# A nanobody against a CheY-like receiver domain

The target is bacterial CheY or a CheY-like receiver domain: MKKKLNCILLVDDDDDCNFFHKRLFKQMDCVEKVEIATDGQEALDFLISTNDGKHPQPQIILLDINMPVMNGWEFLDEYEKLEASQKAEILLVMLTTSLNPDDRERAKSHSSVGYFQNKLLQEEQFLELLKVHFPDYF

The starting binder is a nanobody: ELQLVESGGGLVQAGGSLTVSCAASGFTISDYIMHWSRQAPGKERELVATIYRDGSTRYADTVKGRFTISRDNAKNTLYLQMNSLKPEDTAMYYCARVDQFGGITIYWGQGTQVTVSG

Modelled complex:
């Protein structure tokens, strides 16, 4: 890649999954910073925060469905109320351990969901996603 | 039986314009991220333009300001309007569908050749 993403936000309470994705992104050398929120409320608090009047606005959010405190679906409901400057700059990717039809249809009904994918993301899949959504970075 | 059929390619002079189209069947194009990619002889395939479900678009720097991706949902057809064509734009142009909701799988059309002379 000619250019790195600034920030990816991982929203997942599973330490093993967060470790896997951080390692993947480091091996791909694709992003400057990986931020982690372990539940939906922590993710919302991060997204609405300001530094010098600017929201962090990660380019990609990876959102797990099953989390304590505020699950992925509850997070989506609140996320969709946010201002555009508080949301992911480019994409929200929803991650699941199972691609069941009911969850797929639910994800489709949320216009803020860019992708609904099986967990964990593999290098080949993530590279294709980056090429489609960040063509200028290659 | 999912199909993507590109057409409208041909020979065009540098500085000219051309529109290529992609007729889709077996699925509704507005339900998916769609894109155009191209492959010049001896080069790797590169993404040209993307259109999202909400109608927003993104372009490669090499074509920004010259090319326009669009779709006609009533005809289930994707378009690439190419203006100010250069010899460097000579390539096989492919229509593609991204499967966003069951894995990141890309379904490719067969391509249409665009040749820019002069």
């Amino acid at each position: 890649m000619k250019k790195k993403l600034n920030c990816i936000l991982l929203v997942d309470d599973d330490d093993d999954c967060n470790f896997f994705h951080k390692r993947l992104f480091k091996q791909m050398d694709c992003v400057e910073k990986v931020e982690i929120a372990t539940d939906g409320q922590e993710a919302l608090d991060f997204l609405i925060s300001t530094n010098d009047g600017k929201h962090p606005q990660p380019q990609i959010i990876l959102l797990d469905i099953n989390m304590p405190v505020m699950n992925g679906w509850e997070f989506l409901d609140e996320y969709e109320k946010l201002e555009a400057s508080q949301k992911a700059e480019i994409l929200l990717v929803m991650l699941t351990t199972s691609l069941n039809p009911d969850d797929r249809e639910r994800a489709k009904s949320h216009s803020s969901v860019g992708y609904f994918q099986n967990k964990l993301l593999q290098e080949e899949q993530f590279l294709e996603l980056l090429k489609v959504h960040f063509p200028d970075y290659f | 039986e999912l199909q993507l059929v590109e057409s409208g390619g041909g020979l065009v002079q540098a500085g000219g314009s051309l529109t290529v189209s992609c007729a889709a069947s077996g699925f509704t194009i507005s339900d998916y991220i769609m894109h155009w990619s191209r492959q010049a002889p001896g080069k790797e395939r590169e993404l040209v333009a993307t259109i999202y479900r909400d109608g927003s678009t993104r372009y490669a720097d090499t074509v920004k300001g010259r090319f326009t991706i669009s779709r006609d949902n009533a005809k289930n057809t994707l378009y690439l309007q190419m203006n100010s064509l250069k010899p460097e734009d000579t390539a096989m142009y492919y229509c593609a569908r991204v499967d966003q909701f069951g894995g990141i799988t890309i379904y490719w059309g067969q391509g249409t050749q665009v040749t820019v002379s002069g």

The site spans a target strand (Y115, F116, Q117) and nearby helices, which present basic R104 and K108 and a stretch from Q125 to D136. Initially, the binder's CDR3 lies along the strand, while CDR2 and the framework meet the region around target H133. Numbering is sequential along each chain, with no antibody scheme.

All structures and changes in binding are predicted by computation, not measured. Each mutant is made from and compared with the best design so far, called the template.

## Around the helix bearing target V132 and H133

What follows from I to L at position 106, in CDR3?

Predicted binding is essentially unchanged, and the template stays. Either side chain only grazes target E128 and V132, so rearranging its carbons probably matters little.

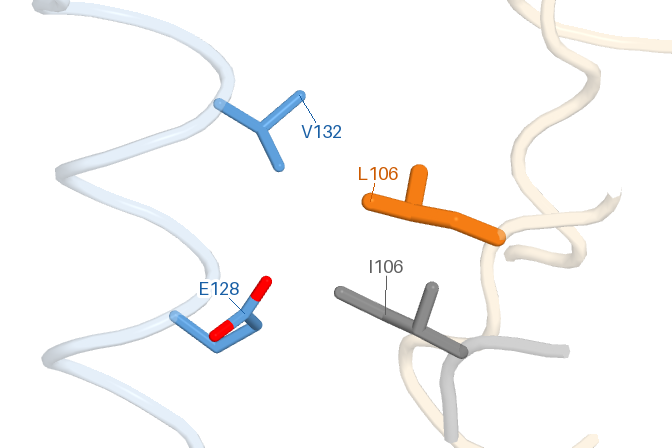
I to L at position 106 beside target E128 and V132, with the old side chain gray, the new one orange and target residues blue. Dashes in these pictures mark polar contacts in a single prediction; the discussion ignores those that don't recur across predictions.

How does I to W at position 33, in CDR1, fare?

It gives a predicted loss and is dropped. Binder I33 rests against target Y115 and H133, and W reaches G114 as well. However, binder Y52, R53 and Q100 lose hydrogen bonds to target H133, V113 and Q117, respectively. The bulky ring may displace the neighbouring loops.

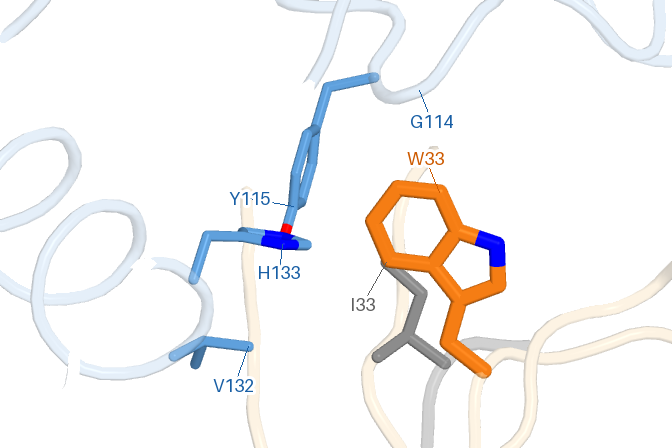
I to W at position 33, with target G114, Y115, V132 and H133.

What does R to K at position 58, in CDR2, do?

A predicted gain makes this mutant the template. K keeps the hydrogen bond to the backbone of target H133 but lies against P135 instead of I90. Nearby, binder Y52 moves its hydrogen bond from target H133 to the V132 backbone, and binder I33 shifts from target Y115 to V132. Binder D99 also gains a salt bridge to target R104. The smaller cation may let the whole interface settle differently.

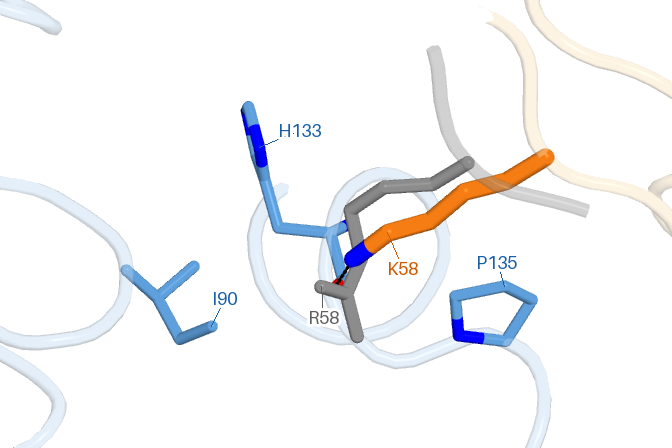
R to K at position 58, with target I90, H133 and P135.

## CDR3 along the strand and CDR2 on its flank

What happens with Q to E at position 100, in CDR3?

The predicted loss is large, so the template keeps Q. Both residues touch target Y115 and pair backbone to backbone with F116, but only Q hydrogen-bonds to the backbone of target G114. An amide can donate a hydrogen bond where a carboxylate cannot, which may be costly in this version of the loop.

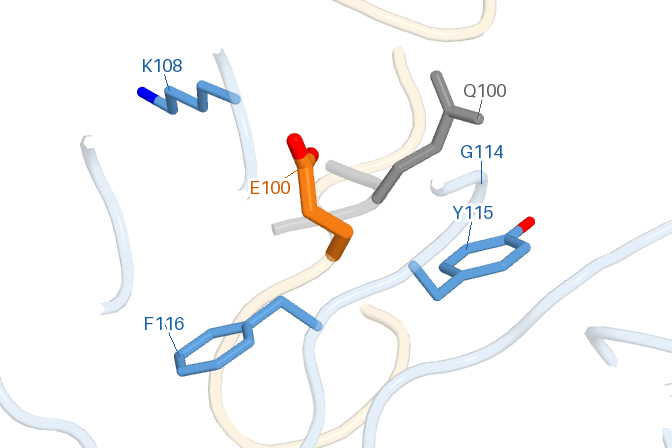
Q to E at position 100, with target K108, G114, Y115 and F116.

What about V to L at position 98 with I to F at position 104, both in CDR3?

The pair brings a predicted loss and is set aside. Binder L98 adds target V132 to the existing Y115 contact. Binder F104 retains target Y115 and L129 but gives up Q117 and Q125. A flat ring may fit less well than branched I, although neither replacement is tested alone.

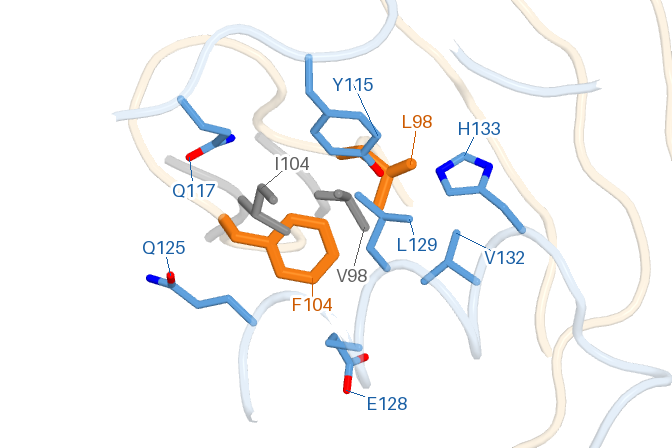
V to L at position 98 and I to F at position 104, with target residues including Y115, Q125, L129 and V132.

How do R to K at position 53, in CDR2, and G to E at position 102, in CDR3, fare together?

They yield a predicted gain, and both enter the template. Neither R nor K at position 53 holds a lasting contact here. Binder G102 only brushes the target, whereas E102 lies against target R104 and forms a salt bridge, as binder D99 and F101 lose their polar links to that residue. A better-placed acid is a plausible cause, but the two replacements cannot be separated.

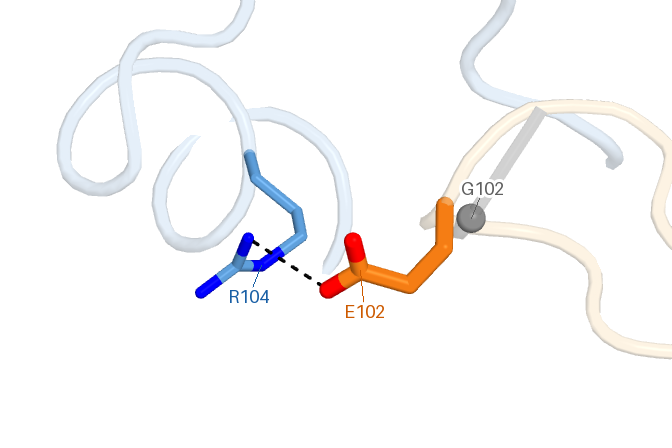
G to E at position 102, with target R104.

What is the effect of Y to A at position 59, in CDR2?

A large predicted loss leaves the template unchanged. Direct contacts do not explain it: Y has no consistent target partner, and A just skims target D136. Elsewhere, binder L47 and I106 lose target V132 and E128, respectively, and binder D61 loses its salt bridge to target K2. The ring may support the binder's own structure.

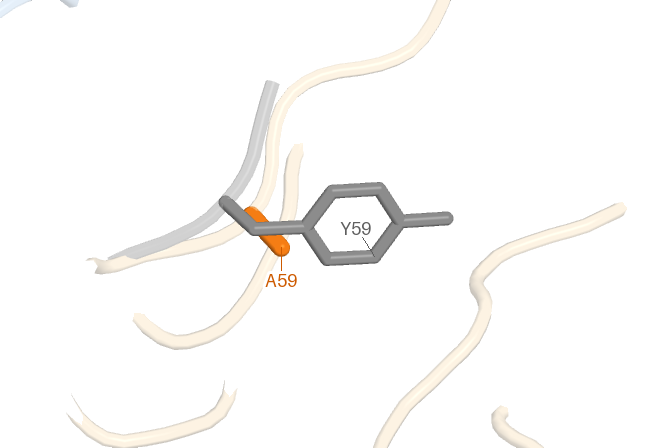
Y to A at position 59, with the old binder laid onto the new pose and no target residue near enough to draw.

What comes of Q to E at position 100 with F to D at position 101?

The result is a predicted gain, and both replacements carry forward. Binder E100 again lacks the bond to target G114 while keeping Y115 and F116. Binder F101 covers target R104, A107, K108, V113 and F116, whereas D barely reaches that patch. Meanwhile, binder I104 picks up target E128.

The thinner contacts at position 101 do not explain the gain, but an acidic loop may suit basic target R104 and K108 at longer range. Since E100 alone gives a loss on an earlier template, its effect may depend on its neighbours, or D101 may outweigh its cost.

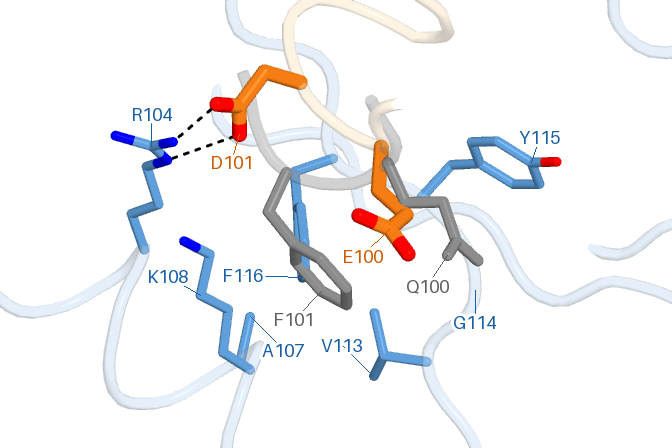
Q to E at position 100 and F to D at position 101, with target residues including R104, K108, G114 and F116.

## The surface around target Y115 and its borders

What follows from I to E at position 33 with I to D at position 104?

This mutant shows a large predicted loss and is discarded. In the template, binder I104 nestles among target Y115, Q125, E128, L129 and V132, while binder I33 makes only glancing contact. The mutant cannot be placed reliably, so its contacts are unknown. An acid would plausibly be unwelcome beside nonpolar residues and target E128.

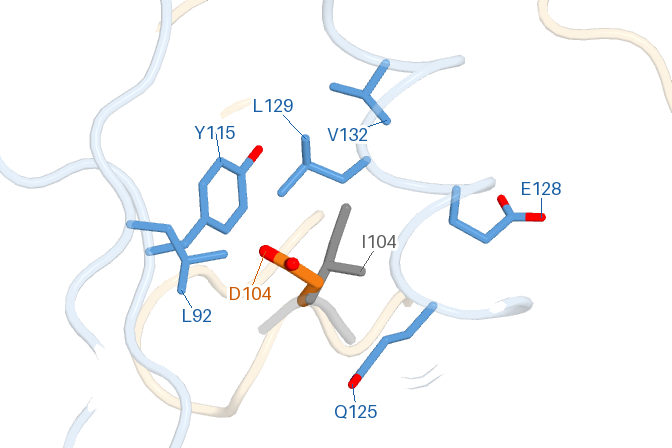
I to D at position 104, laid onto the earlier design's pose, with target residues including Y115, E128, L129 and V132.

And E to P at position 100 with I to F at position 104?

Again the predicted loss is large, with no dependable binding arrangement, and the template stands. P lacks a backbone NH and restricts the chain, which could disrupt pairing with target F116. F may also fit poorly between target Y115 and L129.

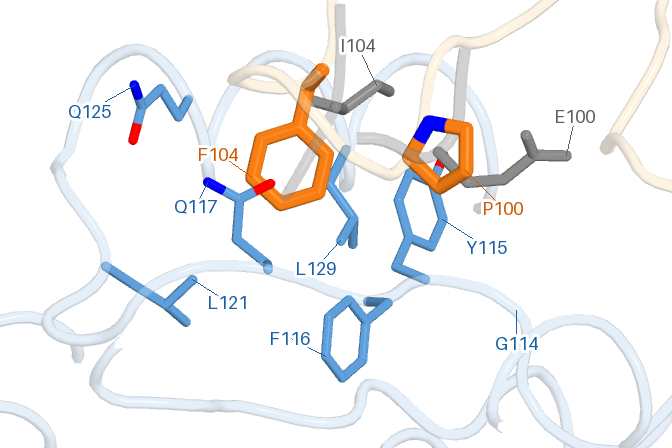
E to P at position 100 and I to F at position 104, with target residues including Y115, F116 and L129.

How does E to W at position 100 combine with I to N at position 104?

A large predicted loss excludes the pair, and the binder's placement is uncertain. W may crowd the target strand, while polar N would poorly replace the packing of I against target Y115 and L129. Either could be responsible.

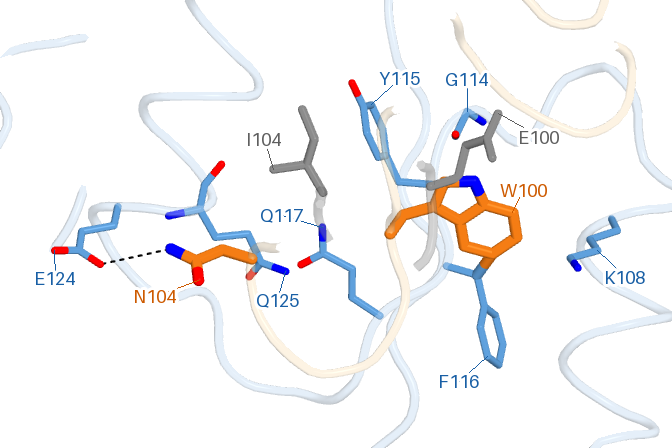
E to W at position 100 and I to N at position 104, with target residues including K108, Y115, F116 and Q125.

What does Y to L at position 59 do?

It causes a large predicted loss, so Y remains. Y only skirts target P135 and D136, and L has no stable contact. Neighbouring binder K58 trades its bond to the target H133 backbone for a salt bridge with D136, and binder L47 leaves target P135. As with A, removing the ring appears to disturb other residues' contacts.

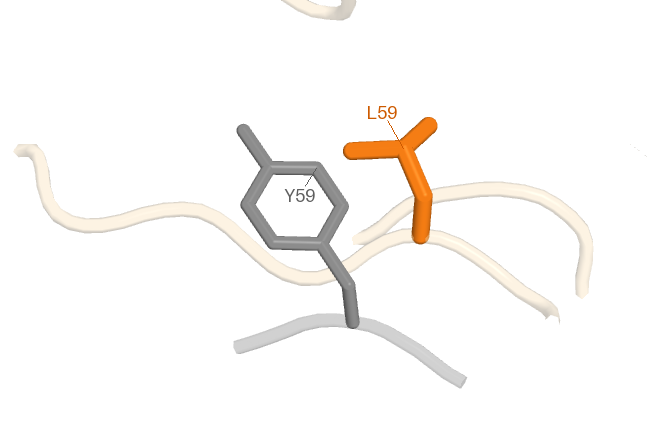
Y to L at position 59, with no target residue near enough to draw.

What happens with E to V at position 100?

This single replacement produces a large predicted loss and is not kept. Binder E100 lies against target Y115 and pairs with F116, but no trustworthy complex emerges with V. The position may need the longer, polar-tipped shape shared by Q and E.

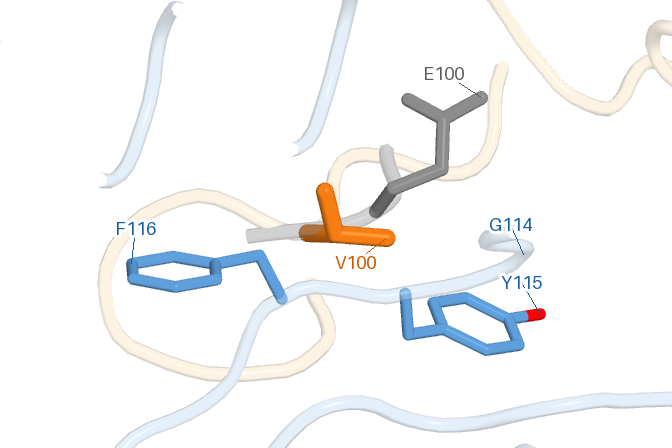
E to V at position 100, with target G114, Y115 and F116.

What about D to S at position 101 with G to S at position 103?

The outcome is a predicted loss, and the template holds. Binder S101 sits more firmly against target F116 than D does, but has no charge. Binder S103 lacks the backbone hydrogen bond that G makes with target F116. Either change could contribute.

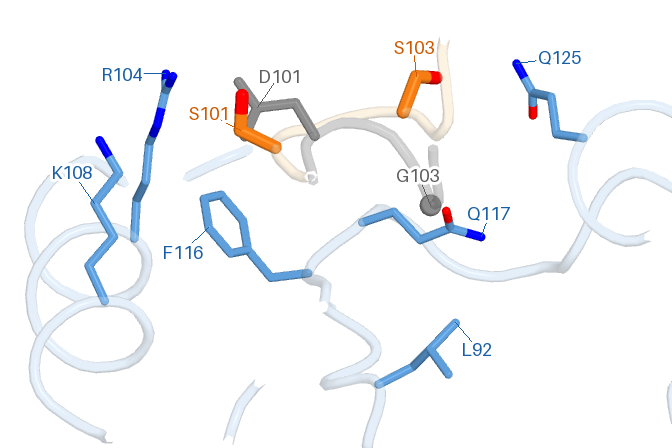
D to S at position 101 and G to S at position 103, with target residues including R104, K108, F116 and Q117.

How does G to Y at position 103 fare alone?

It suffers a large predicted loss, so G stays. Y gains packing against target Q117 and Q125, yet the backbone bond to F116 disappears, as it does with S. A side chain here probably keeps the loop from closely approaching the strand.

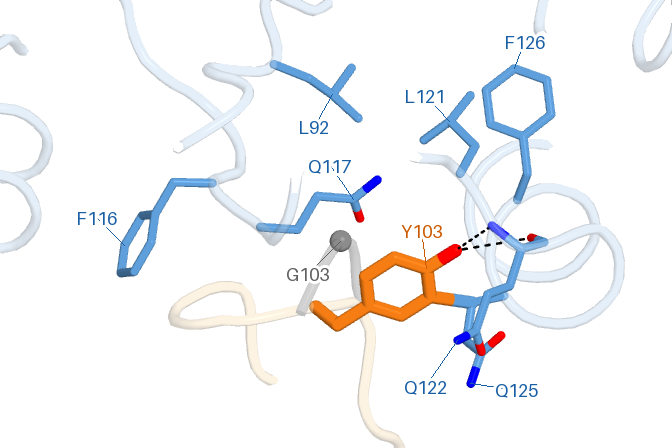
G to Y at position 103, with target residues including F116, Q117 and Q125.

What results from I to W at position 33 with T to S at position 50, in CDR2?

The predicted loss is large, and neither is adopted. Binder T50 hydrogen-bonds to the backbone of target V132, but the mutant's position is too uncertain to assign contacts. W already gives a loss on the starting design, and the more mobile S may hold its hydroxyl less precisely.

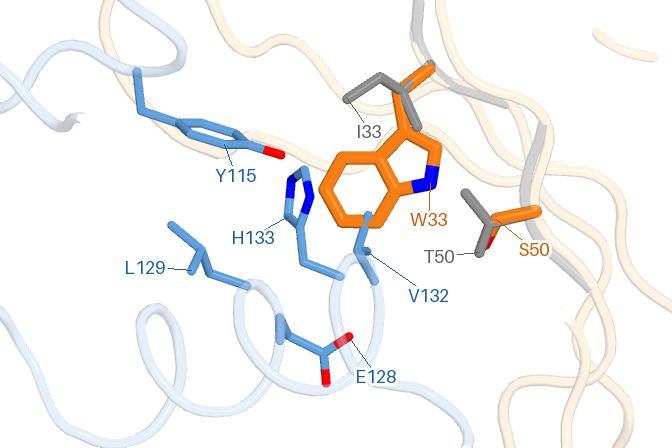
I to W at position 33 and T to S at position 50, laid onto the earlier design's pose, with target residues including Y115, V132 and H133.

What comes of H to M at position 35, in CDR1, with I to R at position 104?

Another large predicted loss leaves the template in place, and no reliable complex is modelled. Binder H35 only brushes target V132, whereas binder I104 packs extensively. A long cation on that largely nonpolar patch is the likelier problem, though M35 may contribute.

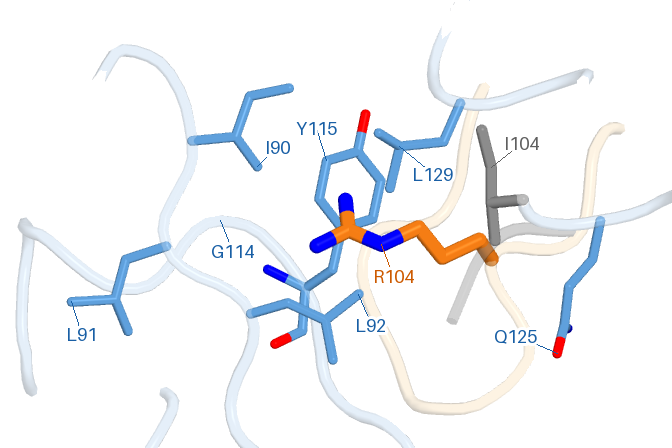
I to R at position 104, laid onto the earlier design's pose, with target residues including L92, Y115, Q125 and L129.

## What the target wants from a binder

The best design, a large predicted gain over the start, is: ELQLVESGGGLVQAGGSLTVSCAASGFTISDYIMHWSRQAPGKERELVATIYKDGSTKYADTVKGRFTISRDNAKNTLYLQMNSLKPEDTAMYYCARVDEDEGITIYWGQGTQVTVSG

It carries R to K at positions 53 and 58, Q to E at position 100, F to D at position 101 and G to E at position 102. Its interface is predicted with confidence.

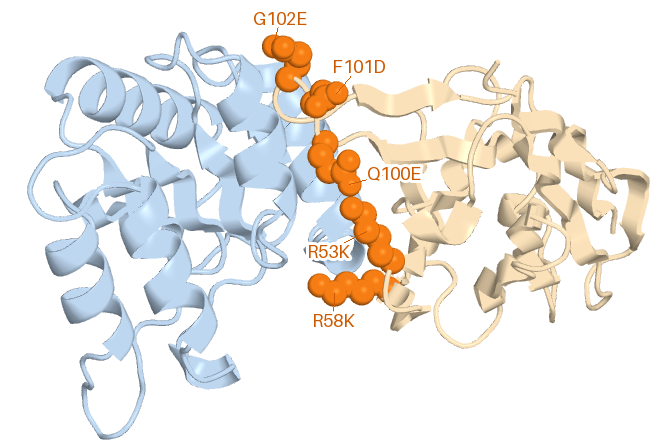
The final complex, with the target pale blue, the binder pale orange and side chains that differ from the start as orange spheres.

The predictions favor a CDR3 that pairs its backbone with target F116, using a long polar residue at position 100 and G at 103. They favor I at binder position 104, against target Y115, L129 and V132, with binder V98 alongside. Near target R104 and K108, they favor the binder's acidic E100, D101 and E102 as a group.

On the flank, the favored design bonds to the backbone of target V132 through binder T50 and Y52, and to that of target H133 through binder K58. Binder L47 adds nonpolar packing, binder D61 pairs with target K2, and binder Y59 seems to provide indirect support.

The predictions disfavor W at binder position 33, A or L at 59, V at 100 and side chains at 103. Every mutant replacing binder I104 also loses predicted binding, though each carries a second replacement, including those with P or W at 100.